# Replacements in an antibody Fv against a bacterial DUF2442 domain-containing protein

The starting design is an antibody Fv that meets a bacterial DUF2442 domain-containing protein with loops from both its heavy and light chains. Every structure and outcome here is computed, and none rests on a binding measurement.

Target: MLKVKKVQPNRNLTLNVELSDGRVGAFDMKPFVNKGVFVVLHDYDNFKKVRPFLSGVVWDNGADLSADTISCGLLSPNFKHSQDRVTKF

Starting design: VH: QVQLQQSGAELVRPGTSVKVSCKASGYSLANRYMEWIKQRPGQGLEWIGVINTSSGETNYNEKFRVKATLTADKSSSTAYMQLSSLTSDDSAVYFCARLLNFYWGQGTLVTVSA VL: DIVMTQAAPSVPVTPGESVSISCRSSKSYLDDNGDTQLFWFLQRPGQSPQVLIYRVSERDSGVPDRFSGSGSGTAFTLRISRVEAEDVGVYYCMQEHDSTYTFGSGTRLEIK

A model of the two together, with the target as the first chain:
């Protein structure tokens, strides 16, 4: 089962992520933070309170994303041009 | 306001199974997790496990991995816990809770009696 | 696996005085943000537990400011200032790590 092993929030509302299959990349949350339960995450003080939970990630308010959703949007093929988005764990 | 309503008290025989339900109402889309907690009379709280009610993904306290099975029905906003091979040690109040959103059900008393 | 210990099974207190309830974990756990997911609950007689404190020191909405949480690493404290009769019950700490929850043994607050 694909799992998020590590997650770090960035002030530009992206997540640096390490997946259980070894992929490391960035996931852009900006399309999500105007919708439903994610709206409060536009405020970085809320956005930064994220952690792995089960296979995905969870925020304090119970909002979550699955590993599959994160995997589908993960920036990986153009690593050299997105270096400020690559996670350093 | 979210409310967690649990099914009624159960009086059951040793060696049987029982299934407790927990229905969420007053709904919030953020509330996809459900935890289950055991409390024997006059004793403390024990976490049984957690389920993601949308995906069915679970994590169990190892003590309860064989004893308890967590399931959910997303369309009815209902989570279930089944306890198998009941013994007197299983007599307790069982709570459902959404710990990340700070809601607790009212508890379901299960009494296992010969 | 985490073991959460509350060394005092009960604490008597005179109304109006302050009390501290201790909780220790067998290991120190931090999430990816360097935070400890530690909670305090109160269970009043005949009731379901209710949260008081999350993330070590954050009060839930509606919890009076005479309740405060502190600690780090393996040692955590709930402080109750100006104890009132309504504070009677059992206090549990709980830690979440890697989708696993562990409750402390509980500390009963008794008013004399």
């Amino acid at each position: 089962m694909l799992k998020v092993k590590k997650v770090q929030p960035n002030r530009n509302l992206t997540l640096n992520v390490e997946l259980s299959d070894g992929r490391v990349g960035a996931f852009d949350m900006k399309p999500f933070v105007n919708k439903g339960v994610f709206v409060v995450l536009h405020d970085y003080d809320n956005f930064k309170k994220v952690r792995p939970f089960l296979s995905g990630v969870v925020w304090d308010n119970g909002a979550d994303l699955s590993a599959d959703t994160i995997s589908c949007g993960l920036l990986s093929p153009n690593f050299k041009h997105s270096q400020d988005r690559v996670t350093k764990f | 306001q979210v409310q967690l309503q649990q099914s009624g008290a159960e009086l059951v025989r040793p060696g049987t199974s029982v299934k407790v339900s927990c229905k969420a109402s007053g709904y919030s889309l953020a509330n996809r997790y459900m935890e289950w907690i055991k409390q024997r009379p006059g004793q403390g709280l024990e976490w049984i496990g957690v389920i993601n009610t949308s995906s069915g993904e679970t994590n169990y306290n190892e003590k309860f991995r064989v004893k308890a099975t967590l399931t959910a029905d997303k369309s009815s906003s209902t989570a279930y816990m089944q306890l198998s091979s009941l013994t007197s040690d299983d007599s307790a109040v069982y709570f459902c809770a959404r710990l990340l959103n700070f809601y607790w059900g009212q508890g379901t008393l299960v009494t296992v009696s010969a | 696996d985490i073991v959460m210990t509350q060394a005092a099974p009960s604490v008597p207190v005179t109304p109006g005085e302050s009390v501290s309830i201790s909780c220790r974990s067998s290991k120190s756990y931090l999430d990816d943000n360097g935070d400890t997911q530690l909670f305090w609950f109160l269970q009043r007689p005949g009731q379901s537990p209710q949260v008081l404190i999350y993330r070590v020191s954050e009060r839930d909405s509606g919890v009076p400011d005479r309740f405060s949480g502190s600690g780090s690493g393996t040692a955590f404290t709930l402080r109750i200032s100006r104890v009132e009769a309504e504070d009677v019950g059992v206090y549990y700490c709980m830690q979440e790590h890697d989708s696993t929850y562990t409750f402390g043994s509980g500390t009963r607050l008794e008013i004399k």

Numbering is sequential along each chain. Heavy Tyr33 and Leu100 and light Ser99 and Tyr101 gather around the target's hydrophobic patch of Phe53, Leu54 and Val58. Nearby, salt bridges join heavy Arg32 to target Asp64, light Arg55 to target Asp60, and light Glu96 to target Arg51. Each candidate is compared with the parent sequence, the best design so far.

## Leucine at light 55

Problem: What does leucine in place of light Arg55 do?

Solution: It brings a predicted loss. Arginine in CDR-L2 lies against target Lys49 and pairs with Asp60, whereas leucine only grazes Asp60, probably leaving that charge without a partner.

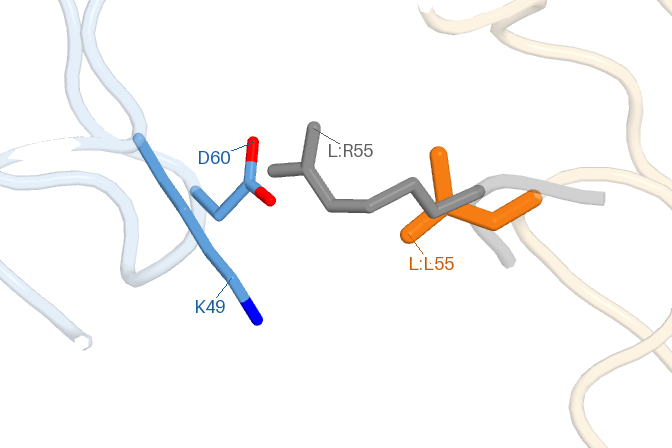
Leucine (orange) in place of light Arg55 (gray), with target Lys49 and Asp60 (blue). Throughout, dashed lines are the polar contacts of just the one model drawn; a bond that most other predictions lack is treated as absent in the text.

## Serine at heavy 31

Problem: How does serine in place of heavy Asn31 fare?

Solution: A gain is predicted, and serine is carried forward. Asparagine has no lasting contact, while serine rests on target Gly62, perhaps fitting CDR-H1 more snugly in this setting. Light Ser99 loses its hydrogen bond to the target's Leu54 backbone.

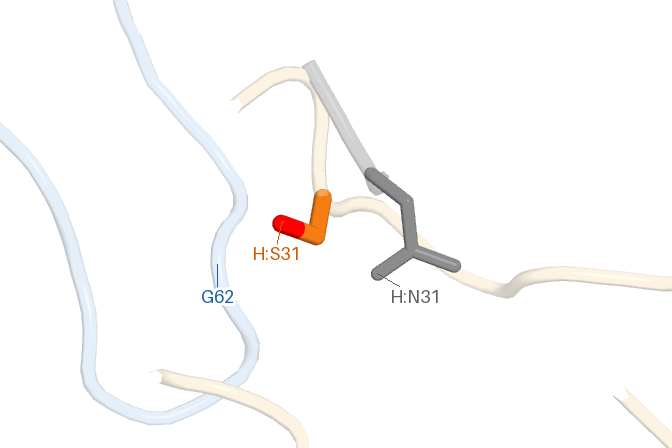
Serine in place of heavy Asn31, with target Gly62.

## Phenylalanine at heavy 33

Problem: What follows from phenylalanine in place of heavy Tyr33?

Solution: A large predicted gain makes this the parent sequence. Both rings cover target Phe53, Leu54, Val58 and Asp64. Tyrosine's hydrogen bond to Asp64 goes, but light Ser99 recovers its backbone bond, suggesting that the interface settles better here without the hydroxyl.

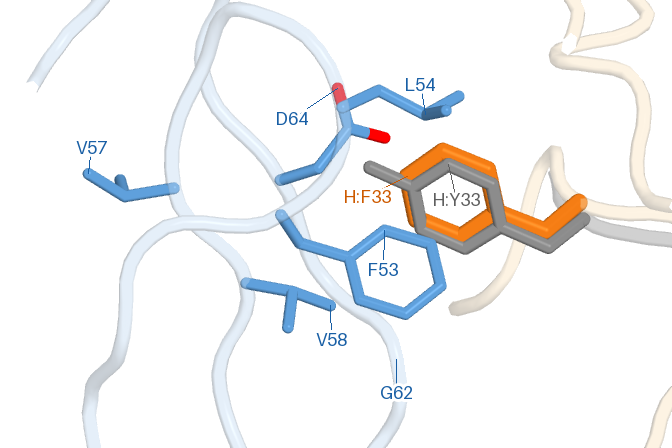
Phenylalanine in place of heavy Tyr33, with target Phe53, Leu54, Val58 and Asp64.

## Isoleucine at light 33

Problem: What about isoleucine in place of light Asn33?

Solution: The prediction is level, so asparagine stays. A hydrogen bond to the target's Val50 backbone gives way to packing against Pro9, apparently an even trade.

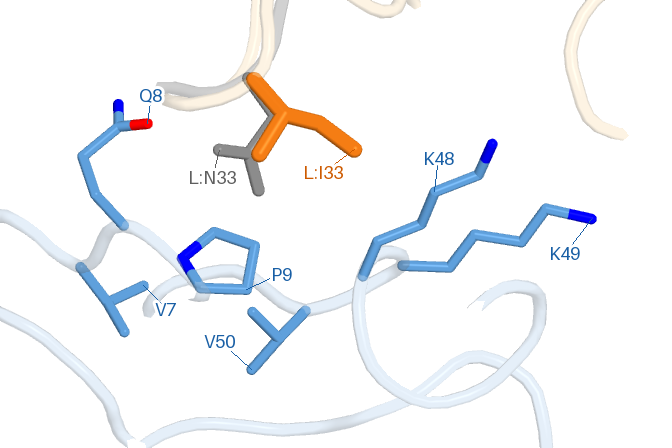
Isoleucine in place of light Asn33, with target Pro9 and Val50.

## Heavy His30 with light Tyr31, Trp33 and Tyr55

Problem: What comes of histidine in place of heavy Ala30, with tyrosine, tryptophan and tyrosine in place of light Asp31, Asn33 and Arg55?

Solution: Little change is predicted, and none is kept. The histidine makes only glancing contact, while the light rings meet target Arg51, Gln8, Pro9 and Asp60. The salt bridge to Asp60 goes, but light Gln37 hydrogen-bonds to that residue and light Asp35 pairs with target Lys49, possibly compensating.

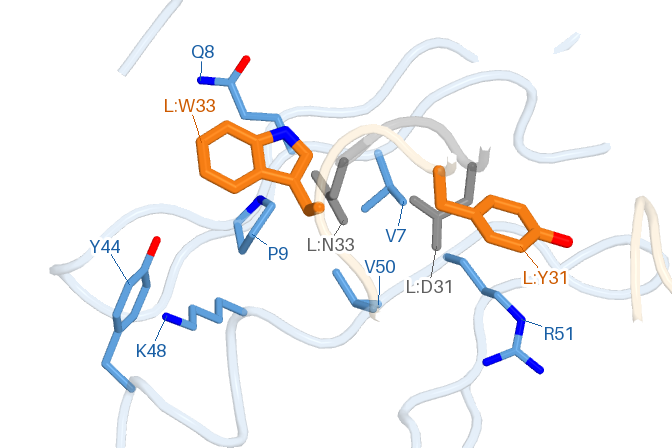
Tryptophan and tyrosine in place of light Asn33 and Asp31, with target Gln8, Pro9 and Arg51.

## Threonine at heavy 28

Problem: How does threonine in place of heavy Ser28 fare?

Solution: It makes no clear predicted difference, so serine remains. Neither residue engages the target steadily.

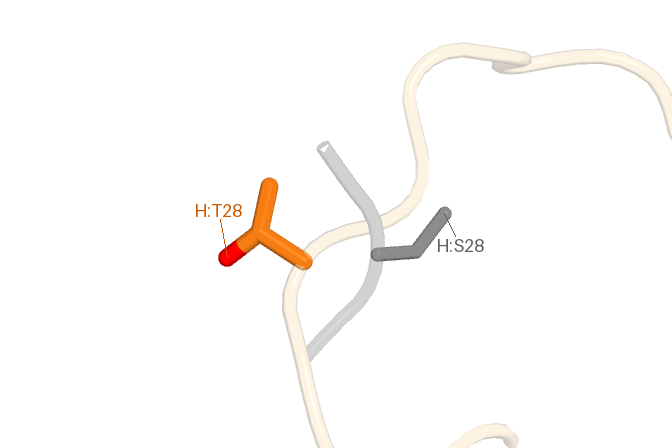
Threonine in place of heavy Ser28, with no target residue close enough to draw.

## Lysine at light 99

Problem: What does lysine in place of light Ser99 do?

Solution: The predicted loss is large. Serine in CDR-L3 nestles against target Phe53 and Leu54 and bonds to the latter's backbone. The lysine candidate cannot be placed reliably, so a poor fit for its long, charged side chain is only an inference.

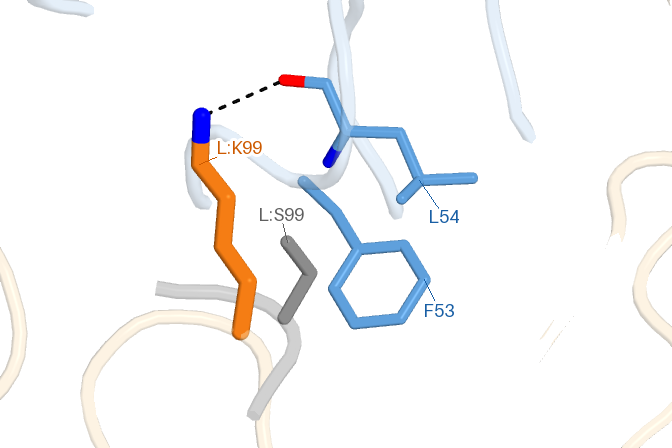
Lysine in place of light Ser99, with target Phe53 and Leu54.

## Heavy His52, Phe99 and Pro100 with light Val30

Problem: What follows from histidine, phenylalanine and proline in place of heavy Asn52, Leu99 and Leu100, with valine in place of light Leu30?

Solution: Together they give a predicted gain and enter the parent sequence. Histidine hydrogen-bonds to target Asp64, which asparagine only brushes. Proline in CDR-H3 lies against target Val58, Asp60 and Gly62, where leucine meets just Gly62. The phenylalanine and valine have no lasting contact. Elsewhere, light Glu58 gains a salt bridge to target Lys49. No single replacement can be credited.

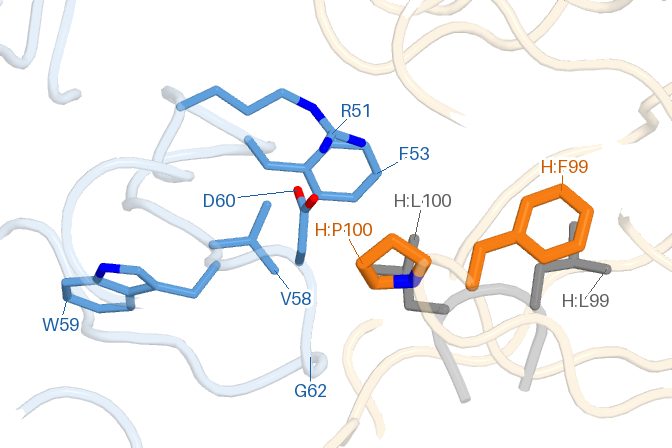
Proline and phenylalanine in place of heavy Leu100 and Leu99, with target Val58, Asp60 and Gly62.

## Phenylalanine at light 32

Problem: What about phenylalanine in place of light Asp32?

Solution: Predicted binding holds steady, and aspartate stays. The ring keeps the contact with target Lys6 and reaches Gln8, without evident benefit.

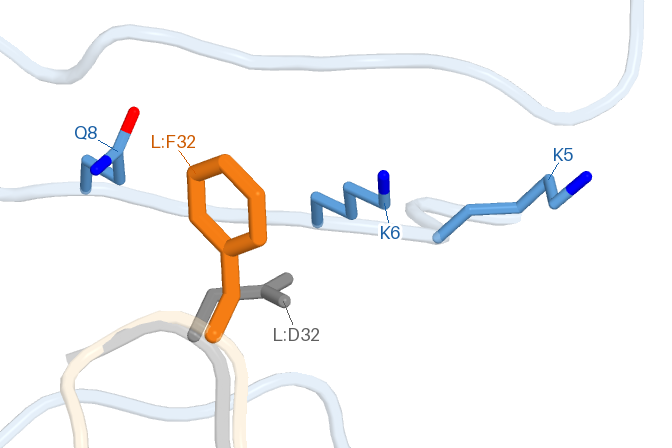
Phenylalanine in place of light Asp32, with target Lys5, Lys6 and Gln8.

## Heavy Lys32 and Tyr57 with light Gln32 and Lys55

Problem: What comes of lysine and tyrosine in place of heavy Arg32 and Glu57, with glutamine and lysine in place of light Asp32 and Arg55?

Solution: A large loss is predicted. The binder sits differently, and none of the new residues holds a contact. The arginines' salt bridges to target Asp64 and Asp60 vanish although lysine keeps their charge, and glutamate's hydrogen bonds to target Ser55 go too. The individual effects cannot be separated.

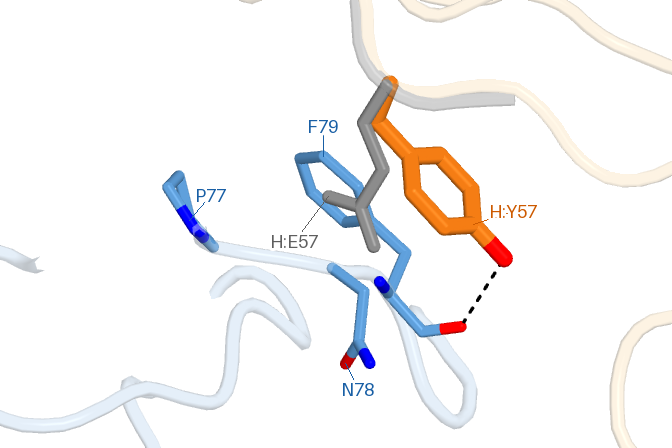
Tyrosine in place of heavy Glu57, the parent overlaid on the candidate's pose, with target Pro77, Asn78 and Phe79.

## Histidine at heavy 32

Problem: How does histidine in place of heavy Arg32 fare?

Solution: The result is a predicted draw, leaving arginine in place. The salt bridge to target Asp64 becomes a hydrogen bond, which seems sufficient.

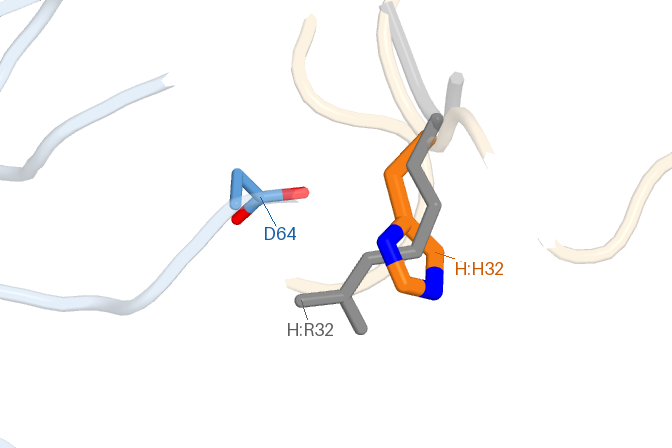
Histidine in place of heavy Arg32, with target Asp64.

## Heavy Tyr33 and Phe100 with light Trp99 and Met101

Problem: What follows from tyrosine and phenylalanine in place of heavy Phe33 and Pro100, with tryptophan and methionine in place of light Ser99 and Tyr101?

Solution: This candidate suffers a large predicted loss. The parent's residues all touch the target's hydrophobic patch, and no trustworthy arrangement emerges for their successors. Crowding is a plausible but untested cause.

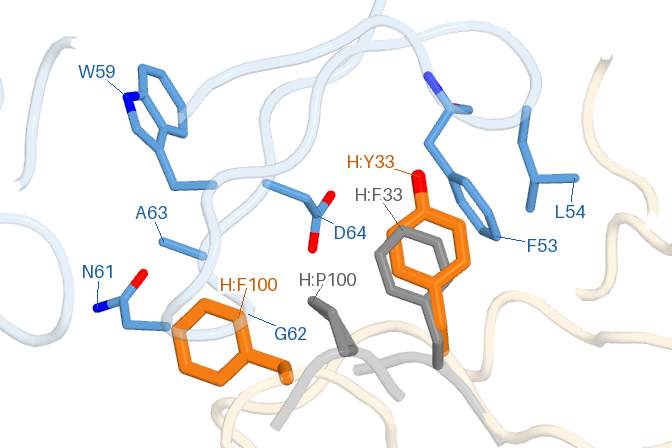
Tyrosine and phenylalanine in place of heavy Phe33 and Pro100, overlaid on the parent's pose, with target Phe53, Leu54 and Asp64.

## Heavy Ser29 and Asn31 with light Leu30 and Ser32

Problem: What about serine and asparagine in place of heavy Leu29 and Ser31, with leucine and serine in place of light Val30 and Asp32?

Solution: Neither gain nor loss is predicted, so the parent sequence stands. Light Ser32 adds a bond to the target's Val7 backbone, while heavy 29 and light 30 remain peripheral. Heavy Asn31 now reaches target Gly62, so serine's earlier advantage may depend on context.

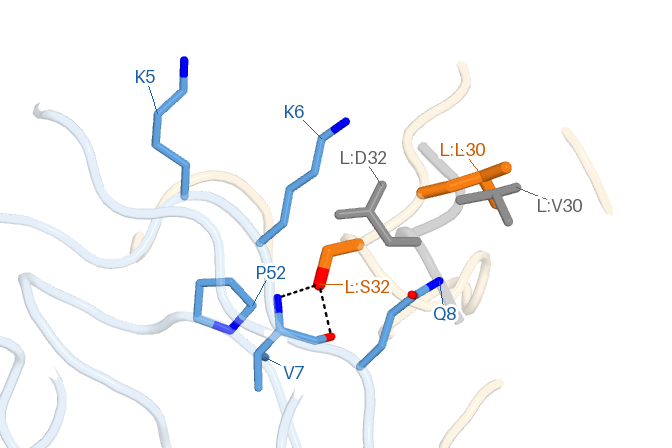
Serine and leucine in place of light Asp32 and Val30, with target Lys6, Val7 and Pro52.

## Heavy Ser29, Tyr33 and Gly101 with light Ser32

Problem: What comes of serine, tyrosine and glycine in place of heavy Leu29, Phe33 and Asn101, with serine in place of light Asp32?

Solution: The prediction hardly moves, and none is adopted. Heavy 29 and 101 have at most faint contacts, and light Ser32 again bonds to target Val7. Tyrosine packs as phenylalanine does, so its earlier disadvantage seems absent or offset here.

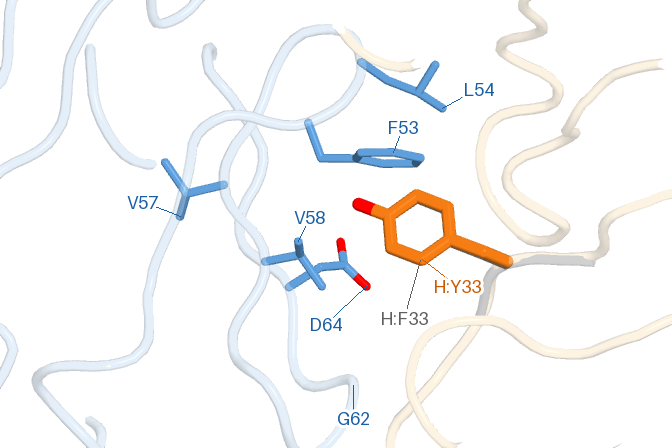
Tyrosine in place of heavy Phe33, with target Phe53, Leu54, Val58 and Asp64.

## Tyrosine at heavy 31

Problem: What does tyrosine in place of heavy Ser31 do?

Solution: Predicted binding is essentially unchanged, and serine stays. Tyrosine keeps the contact with target Gly62 and adds Val37, so smallness is apparently not required.

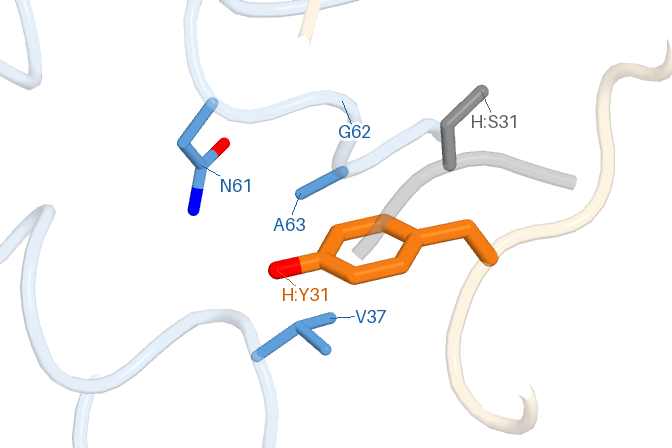
Tyrosine in place of heavy Ser31, with target Val37 and Gly62.

## Heavy Glu101 with light Ala33, Tyr37 and Trp96

Problem: What follows from glutamate in place of heavy Asn101, with alanine, tyrosine and tryptophan in place of light Asn33, Gln37 and Glu96?

Solution: A predicted loss results. Glutamate settles against target Asn61, but alanine gives up the bond to the target's Val7 backbone. Both rings touch target Arg51, which loses a hydrogen bond and its salt bridge and now has light Arg55 nearby. Poorly balanced positive charge may contribute.

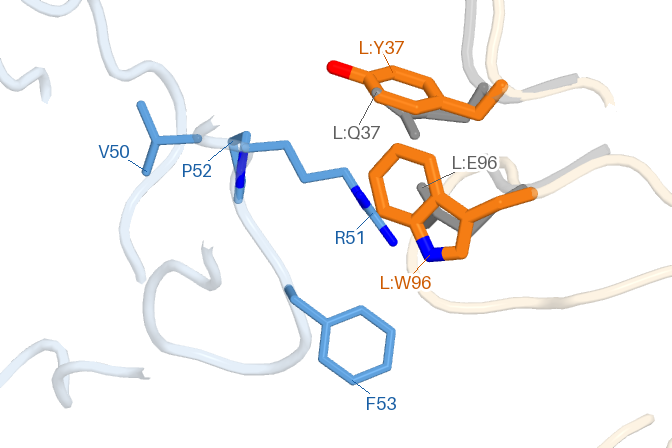
Tryptophan and tyrosine in place of light Glu96 and Gln37, with target Arg51 and Phe53.

## The resulting design and what the target wants

The best design, a large predicted gain over the start with a confidently modelled interface, carries heavy Ser31, Phe33, His52, Phe99 and Pro100 and light Val30.

Final design: VH: QVQLQQSGAELVRPGTSVKVSCKASGYSLASRFMEWIKQRPGQGLEWIGVIHTSSGETNYNEKFRVKATLTADKSSSTAYMQLSSLTSDDSAVYFCARFPNFYWGQGTLVTVSA VL: DIVMTQAAPSVPVTPGESVSISCRSSKSYVDDNGDTQLFWFLQRPGQSPQVLIYRVSERDSGVPDRFSGSGSGTAFTLRISRVEAEDVGVYYCMQEHDSTYTFGSGTRLEIK

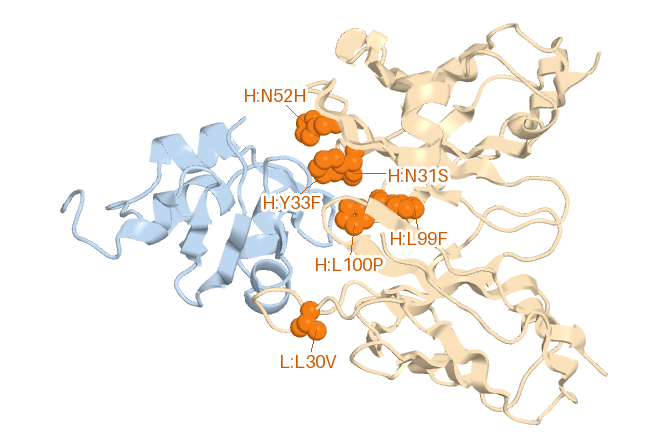
The final complex, target pale blue and binder pale orange, with side chains that differ from the start as orange spheres.

The predictions favor close packing over target Phe53, Leu54 and Val58, supplied by a ring at heavy 33, preferably phenylalanine, along with heavy Pro100, light Tyr101 and a small light Ser99. Around that patch they favor polar partners: hydrogen-bond donors at heavy 32 and 52 for target Asp64, heavy Glu57 for target Ser55, light Arg55 for target Asp60, and light Glu96 and Gln37 for target Arg51.

Heavy 28 and 31 and light 32 and 33 tolerate some variety. The predictions argue against lysine at light 99, adding bulk at several points around the patch, and stripping the target's charged residues of their polar partners.